The target is large ribosomal subunit protein bL9 from Pseudomonadota.

Target sequence: MQVILLENIGNLGGLGDTVEVKAGYGRNFLIPKGKAVPATKANVAEFEARRAELEKAAAEALAAAQARGEKLAEVGLVTIAANAGDEGKLFGSIGTRDIADAVTAAGCEIDKAEVRLPEGALRETGEHVVAVQVHPEVMIDVTVAVVPE

Starting nanobody sequence: EVQLVESGGGVVQPGGSLRLSCAASGFTISSYNLYWYRQAAGIERELIASILALGFTYYVDSVKGRFTISRDNSENTMYLQMNSLRAEDTGLYYCAAIDRYSPNDEEPFGADYWGQGTLVTVSS

Structure prediction before any mutation:
């Protein structure tokens, strides 16, 4: 199926490109995630009529995200106190909400949905590098120090 | 608290019409892509229609020409006008929302927020 990209997608193309994709990828990922629309005559005409406006809005959104990322990078080390045993293992865990709350309290407001924990919640004391994605093209590493209470 | 609440489901005869609503609270829908999903008994949820923050719409072939998705940002509500209803349209209808710029791939169904569903039954 042919789709118009509504954002830059590294393996496919840039904003406004019409690309051919497997029908399952379009219907089950790109369209449901709002990353593309079907390249119908109506959608192509609408996109082209608004191309400059849409490109400007995307550039402004990226610039705002980059500025937000710079502020996030300035937060530095974020400390979370947690109950831990003698071996440094937590009795519970530190999840995306806990990290988002700690970063927000440290001066940069973020949402738990922006926190990336691909290996799951933190279960040990120590320093953890946690990626925060504030935009599809903007990801900032935040160091979270989990310390014993 | 963030919520999506569907309403407008019910029992209708084949060929009839229903209008579903999805009211959002705890966030504003203006920067969100909005979706209607349908789940028939024994089948996985399927995307049937979407309306993006940018205004683009999508419909699956089985509802195209019969269903119309719309949004009213001032009412913080999305709608689905369903015309010419058929028995195969019977199911639970869910609304979903994804922030236009949030790449939230961590959710099981890929949406930031889900409603509880409203039942539509099309019976003769």

All structures and outcomes here are computed predictions of the interface, not laboratory measurements.

## Candidate 1

The first swaps are R100Q/P103V, in the binder's CDR3 loop. Arg100 has no consistent partner, while Pro103 rests against target Gln133 and Pro136 and hydrogen-bonds through its backbone to target Arg116. Predicted binding improves, and this candidate becomes the current lead.

Val103 keeps those contacts and adds target Glu114 and His135, and binder Asn104 now meets target Ala113. Since Gln100 stays unengaged, the wider packing of valine is the likelier cause.

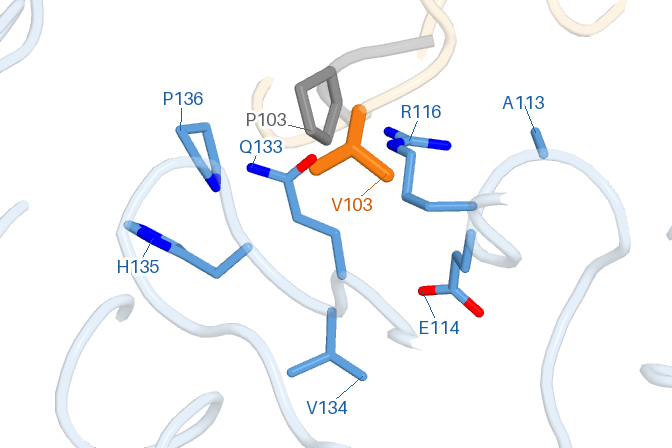
P103V near target Glu114, Arg116, Gln133, His135 and Pro136, with the old side chain gray, the new one orange and target residues blue. Each close-up shows one of several predicted models, with close polar atoms joined by dashes; the discussion ignores those that don't recur across predictions.

## Candidate 2

N33T/Y35L/V103L/N104S spans CDR1 and CDR3. Binder Asn33 grazes target Lys33 and Gly34, and binder Tyr35 hydrogen-bonds to the target backbone at Pro32 and Gly34. Val103 sits by target His135, while Asn104 engages target Lys33 and Ala113. Predicted binding falls sharply.

No reliable pose emerges. Leucine cannot supply the hydrogen bonds of a tyrosine hydroxyl, but any of the swaps could contribute.

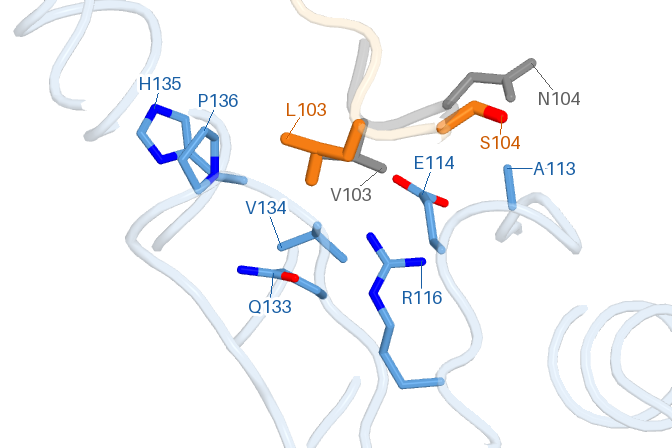
V103L/N104S beside target Ala113, Glu114, Arg116 and His135.

## Candidate 3

L54I/F56A alters CDR2. Binder Leu54 touches the target's own Leu54 and makes a backbone hydrogen bond to target Arg50. Phe56 nestles among target Leu6, Val37, Asn43, Glu46, Phe47 and Leu54. The result is a large reduction in predicted binding.

The binder's placement becomes uncertain. Isoleucine is a conservative replacement, so removing the ring from a largely hydrophobic pocket is the more plausible cause.

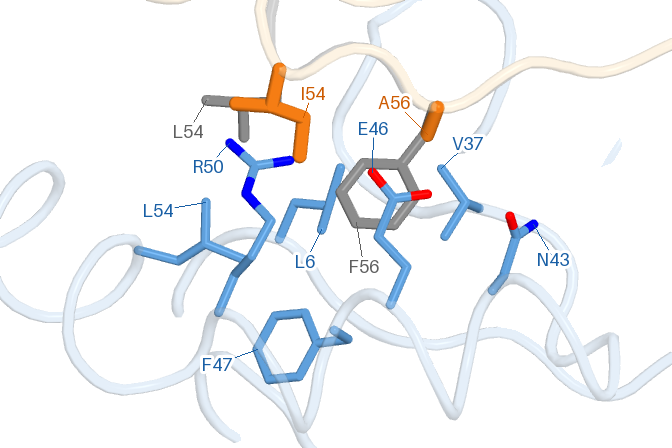
L54I/F56A laid onto the lead's pose, among target Leu6, Val37, Phe47, Arg50 and Leu54.

## Candidate 4

L54V/I98L/E107D/A111M shortens the binder residue facing target Leu54 and changes CDR3, where Ile98 only brushes target Pro32 and neither Glu107 nor Ala111 has a lasting contact. Predicted binding is improved, and all these swaps are carried forward.

Val54 preserves the old contacts, Leu98 lies against target Lys33, and the Asp107 backbone hydrogen-bonds to that lysine. Met111 skims target Pro32. Closer engagement of Lys33 may outweigh the loss of binder Tyr35's bond to target Gly34, although no swap can be credited individually.

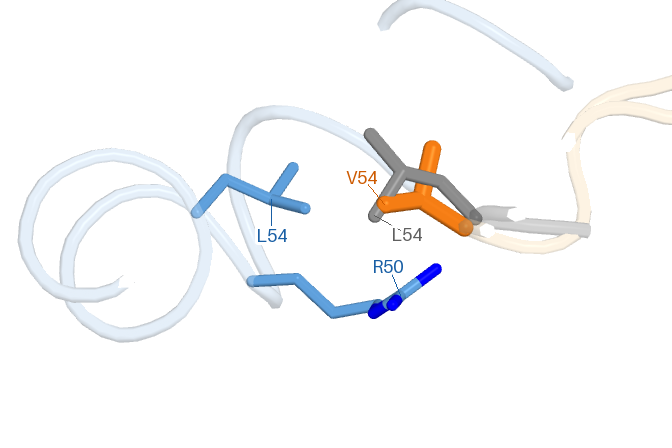
L54V next to target Arg50 and Leu54.

## Candidate 5

D99E/G110A slightly enlarges two CDR3 residues. Asp99 makes no stable contact, and the Gly110 backbone hydrogen-bonds to target Lys33. The pair improves predicted binding and joins the current lead.

Glu99 remains unengaged, and Ala110 keeps the bond. Elsewhere, binder Tyr35 regains its bond to target Gly34, Leu52 meets that glycine, and Tyr101 reaches target Glu7. Alanine is less flexible than glycine and may steady the loop, but contacts at the swapped positions do not explain the gain.

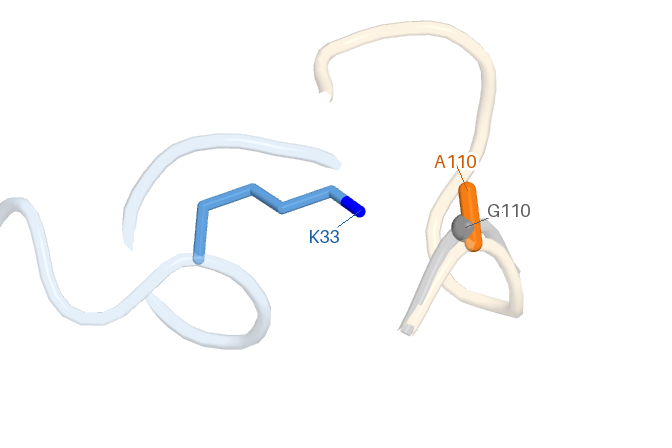
G110A beside target Lys33.

## Candidate 6

V54L/Y101N/V103Y/N104D restores leucine opposite target Leu54 and reworks CDR3. Binder Tyr101 spans target Glu7, Ala58, Ala61, His135 and Pro136. Val103 shares the last two, and Asn104 bonds to target Lys33. Predicted binding is greatly reduced.

Binder Leu54 matches valine's contacts, but Asn101 disengages, Tyr103 only grazes target Ala113 and Arg116, and Asp104 scarcely reaches target Phe29. Binder Tyr35 also loses its bond to target Gly34. This stretch of CDR3 apparently no longer fits.

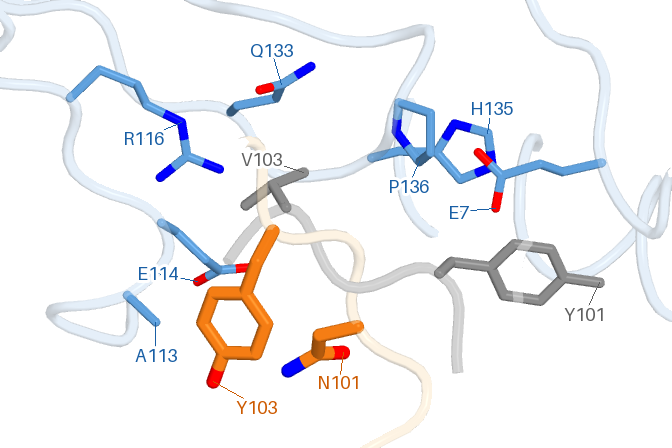
Y101N/V103Y with target Glu7, Ala113, Arg116, His135 and Pro136.

## Candidate 7

V54F/Y101N enlarges the valine facing target Arg50 and Leu54 and replaces the tyrosine spanning target Glu7, Ala61 and His135. A steep drop in predicted binding follows.

Phe54 adds packing against target Arg50 and Ala57, whereas Asn101 retains only target His135, and binder Ser102 loses its backbone bond to target Lys35. The missing tyrosine ring probably dominates, though a cost from Phe54 cannot be excluded.

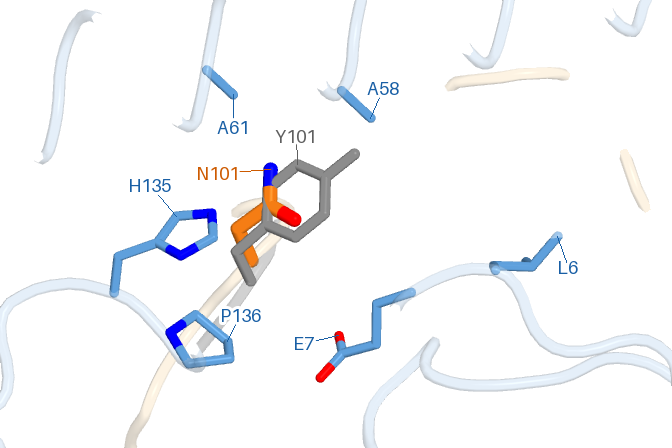
Y101N amid target Glu7, Ala58, Ala61, His135 and Pro136.

## Candidate 8

F56R/V103R puts arginine at binder positions that contact the target's Val37 and Phe47 pocket and its surface around His135. Predicted binding is much reduced.

The complex has no dependable pose. A long, charged side chain is likely to be costly where a nonpolar one was tucked in, and either site could be responsible.

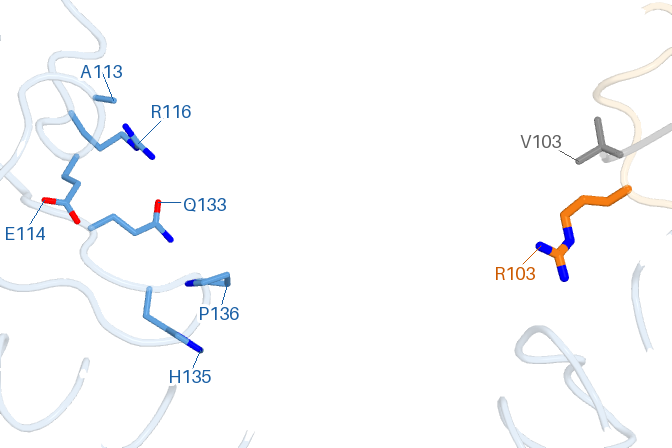
V103R near target Glu114, Arg116, Gln133 and His135.

## Candidate 9

Y35F/Y101L replaces two binder tyrosines. Tyr35 bonds to the backbone of target Pro32 and Gly34, and Tyr101 stretches from the target's Ala58 and Ala61 helix to its His135. Together the swaps strongly reduce predicted binding.

Phe35 still touches target Pro32 but, lacking a hydroxyl, forms no hydrogen bonds. Leu101 holds only target Glu7 and Pro136, and binder Pro108 leaves target Pro32. Both lost bonds and lost packing plausibly matter.

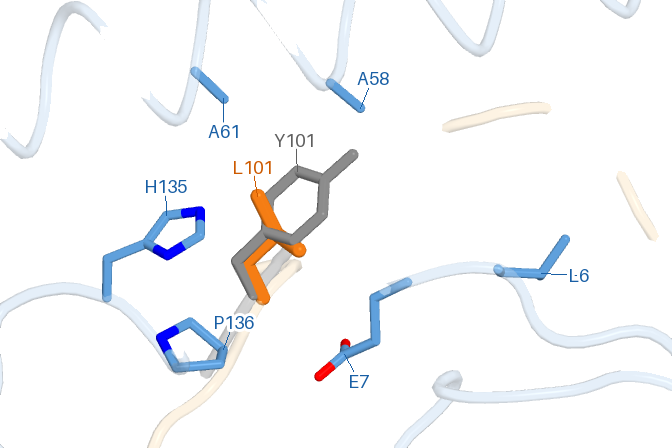
Y101L with target Glu7, Ala58, Ala61, His135 and Pro136.

## Candidate 10

Y101H/N104S puts a smaller ring in place of the tyrosine between target Ala61 and His135, and shortens Asn104, which contacts target Lys33 and Ala113. Predicted binding is reduced.

His101 keeps only target Ala61. Ser104 lacks the backbone bond and merely brushes target Phe29, Lys33 and Lys35. The smaller side chains seem unable to cover the same surface.

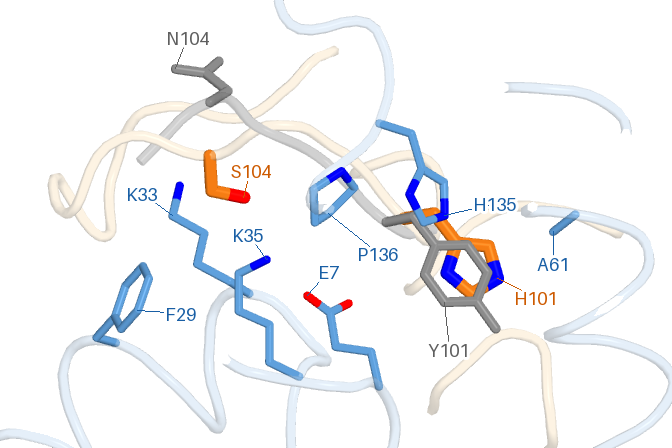
Y101H/N104S near target Phe29, Lys33, Lys35, Ala61 and His135.

## Candidate 11

F56H/L98Y/Y101Q/P108Q changes the binder rings against target Phe47 and His135, along with Leu98 and Pro108, which rest on target Lys33 and Pro32 respectively. Predicted binding drops far below that of the current lead.

New contacts cannot be assigned with confidence. More polar residues at binder positions 56 and 101 may undermine both packing sites, but the effects cannot be separated.

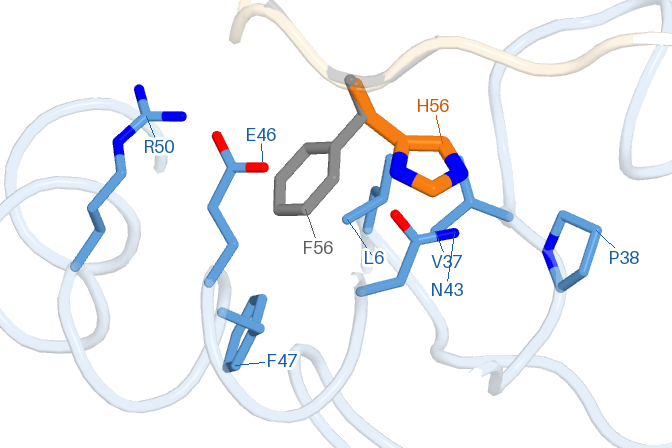
F56H laid onto the lead's pose, among target Leu6, Val37, Asn43 and Phe47.

## Candidate 12

T57Q/Y101L/V103T/D107E involves binder Thr57, which grazes target Asn43, Tyr101 and Val103, which both touch target His135, and Asp107, which bonds to target Lys33. The combination reduces predicted binding.

Gln57 and Glu107 behave like their predecessors. Thr103 adds hydrogen bonds to target Arg116 and the Gln133 backbone but leaves Glu114. Leu101 touches only target Glu7, and binder Ser102 and Pro108 lose their contacts with target Lys35 and Pro32. The added bonds apparently do not repay these losses.

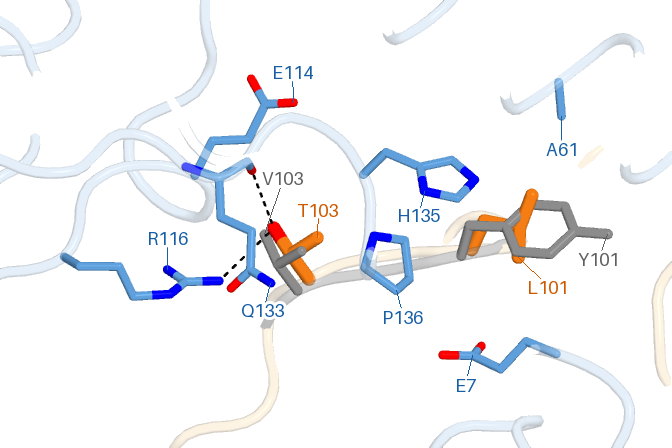
Y101L/V103T beside target Glu7, Arg116, Gln133 and His135.

## Candidate 13

N33P/F56L replaces binder Asn33, at the edge of target Lys33 and Gly34, and the ring seated against target Leu6, Val37 and Phe47. The loss in predicted binding is large.

No convincing pose is found. Leucine may be too small or the wrong shape for the pocket despite being hydrophobic, and proline could also distort CDR1.

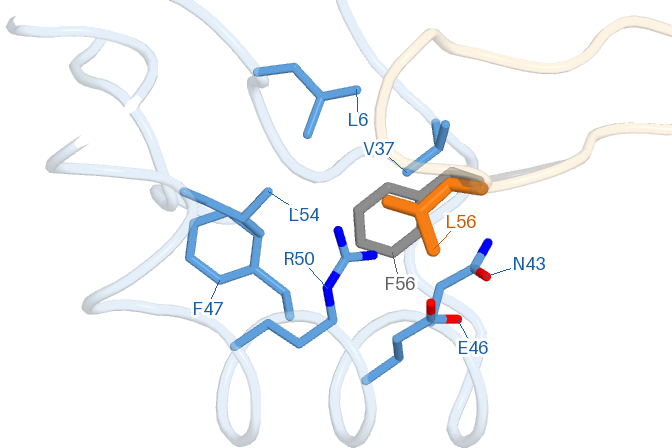
F56L laid onto the lead's pose, with target Leu6, Val37, Phe47 and Leu54.

## Candidate 14

Y58L/L98Y/Y101D/A110Y affects binder Tyr58, which lies on target Ile31 and Pro38, Leu98 and Ala110 at target Lys33, and Tyr101 beside target Glu7. Predicted binding declines steeply.

Leu58, Tyr98 and Tyr110 keep the earlier contacts. Asp101 packs only against target His135 and brings its negative charge near target Glu7, probably causing repulsion. The bond from binder Tyr35 to target Gly34 also disappears, as do contacts from binder Leu47 and Ser102.

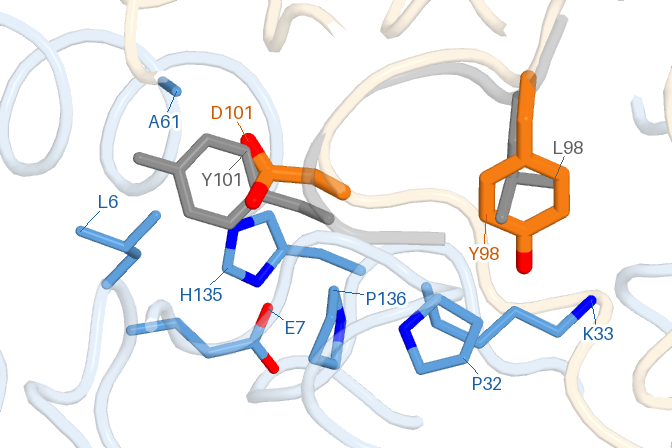
L98Y/Y101D with target Glu7, Pro32, Lys33 and His135.

## Candidate 15

L52F/D107F introduces phenylalanine at binder Leu52, which touches target Gly34, and Asp107, whose backbone bonds to target Lys33. Predicted binding is lower than in the current lead.

Phe52 additionally reaches target Leu6 and Val37, but Phe107 loses the bond and just skims target Asn28. Binder Tyr35, Tyr101 and Ser102 lose their links to target Gly34, Ala58 and Lys35 respectively. The extra bulk may displace the surrounding loops.

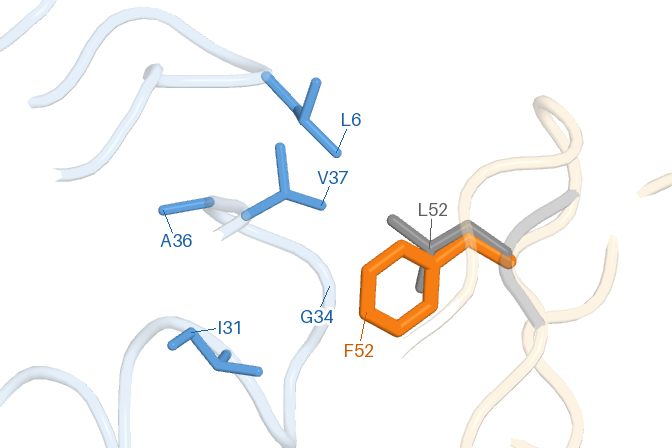
L52F near target Leu6, Ile31, Gly34 and Val37.

## Candidate 16

Y35H/F56Q changes the binder tyrosine bonded to target Pro32 and Gly34 and the phenylalanine in the target's Phe47 pocket. These swaps reduce predicted binding severely.

His35 bonds only to the target Pro32 backbone. Gln56 hydrogen-bonds to the target backbone at Asn43 and Phe47, but its packing shrinks to Val37 and Glu46. Binder Tyr101 trades target Pro136 for a bond to the Ala58 backbone, and binder Pro108 gains target Asn28. New polar contacts seem a poor substitute for a buried ring.

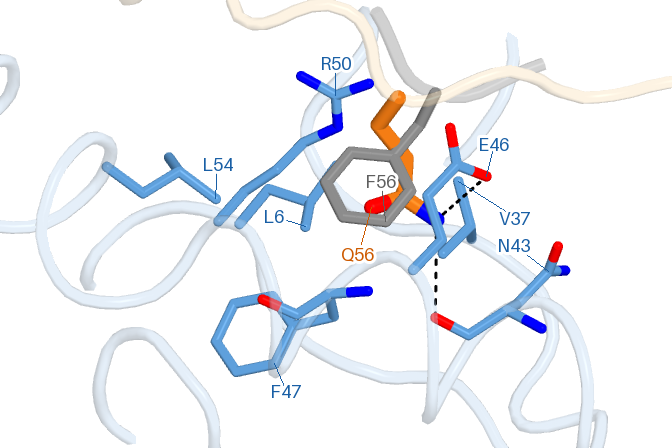
F56Q among target Val37, Asn43, Glu46 and Phe47.

## Candidate 17

F56S/Y101L removes the binder rings that sit against target Val37 and Phe47 and between target Ala61 and His135. Predicted binding is heavily reduced.

The pose is too uncertain to interpret. Serine probably leaves the pocket unfilled, and Leu101 covers less of the target than tyrosine in candidates 9 and 12.

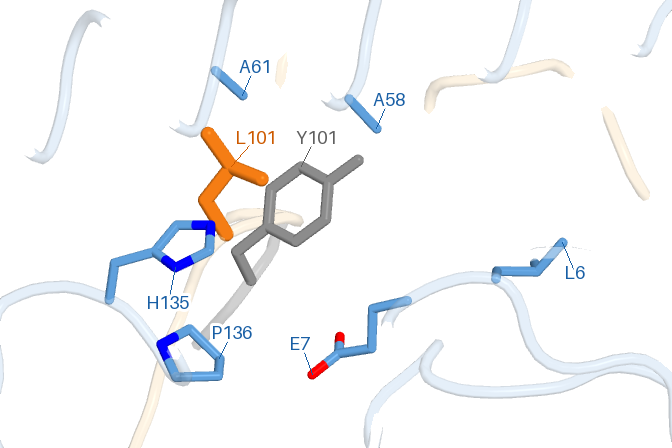
Y101L laid onto the lead's pose, beside target Glu7, Ala58, Ala61 and His135.

## Final design and target preferences

Candidate 5 is the best overall. It carries L54V/I98L/D99E/R100Q/P103V/E107D/G110A/A111M, with a confidently modelled interface and much better predicted binding than the starting nanobody.

Final sequence: EVQLVESGGGVVQPGGSLRLSCAASGFTISSYNLYWYRQAAGIERELIASILAVGFTYYVDSVKGRFTISRDNSENTMYLQMNSLRAEDTGLYYCAALEQYSVNDEDPFAMDYWGQGTLVTVSS

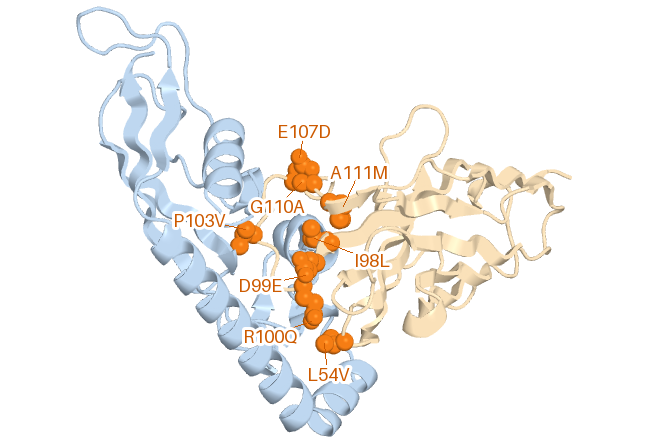
The final complex, with the target pale blue, the binder pale orange and side chains that differ from the start as orange spheres.

Because swaps are always made in groups, preferences at single positions are inferences. The predictions favor binder Phe56 in the pocket around target Leu6, Val37 and Phe47, and binder Tyr101 across target Glu7, Ala58, Ala61, His135 and Pro136. They also favor binder Tyr35, whose hydroxyl can bond to the target backbone at Pro32 and Gly34. Every candidate replacing any of these fares worse.

Compact valine suits binder position 103, against target His135 and Pro136, and is accommodated at 54. Around target Lys33, the favored CDR3 offers nonpolar packing from Leu98 and backbone hydrogen bonds from Asn104, Asp107 and Ala110.

The predictions argue against smaller or more polar residues at binder positions 56 and 101, negative charge near target Glu7, bulky residues at binder positions 103 and 107, and new contacts gained at the expense of the existing aromatic packing.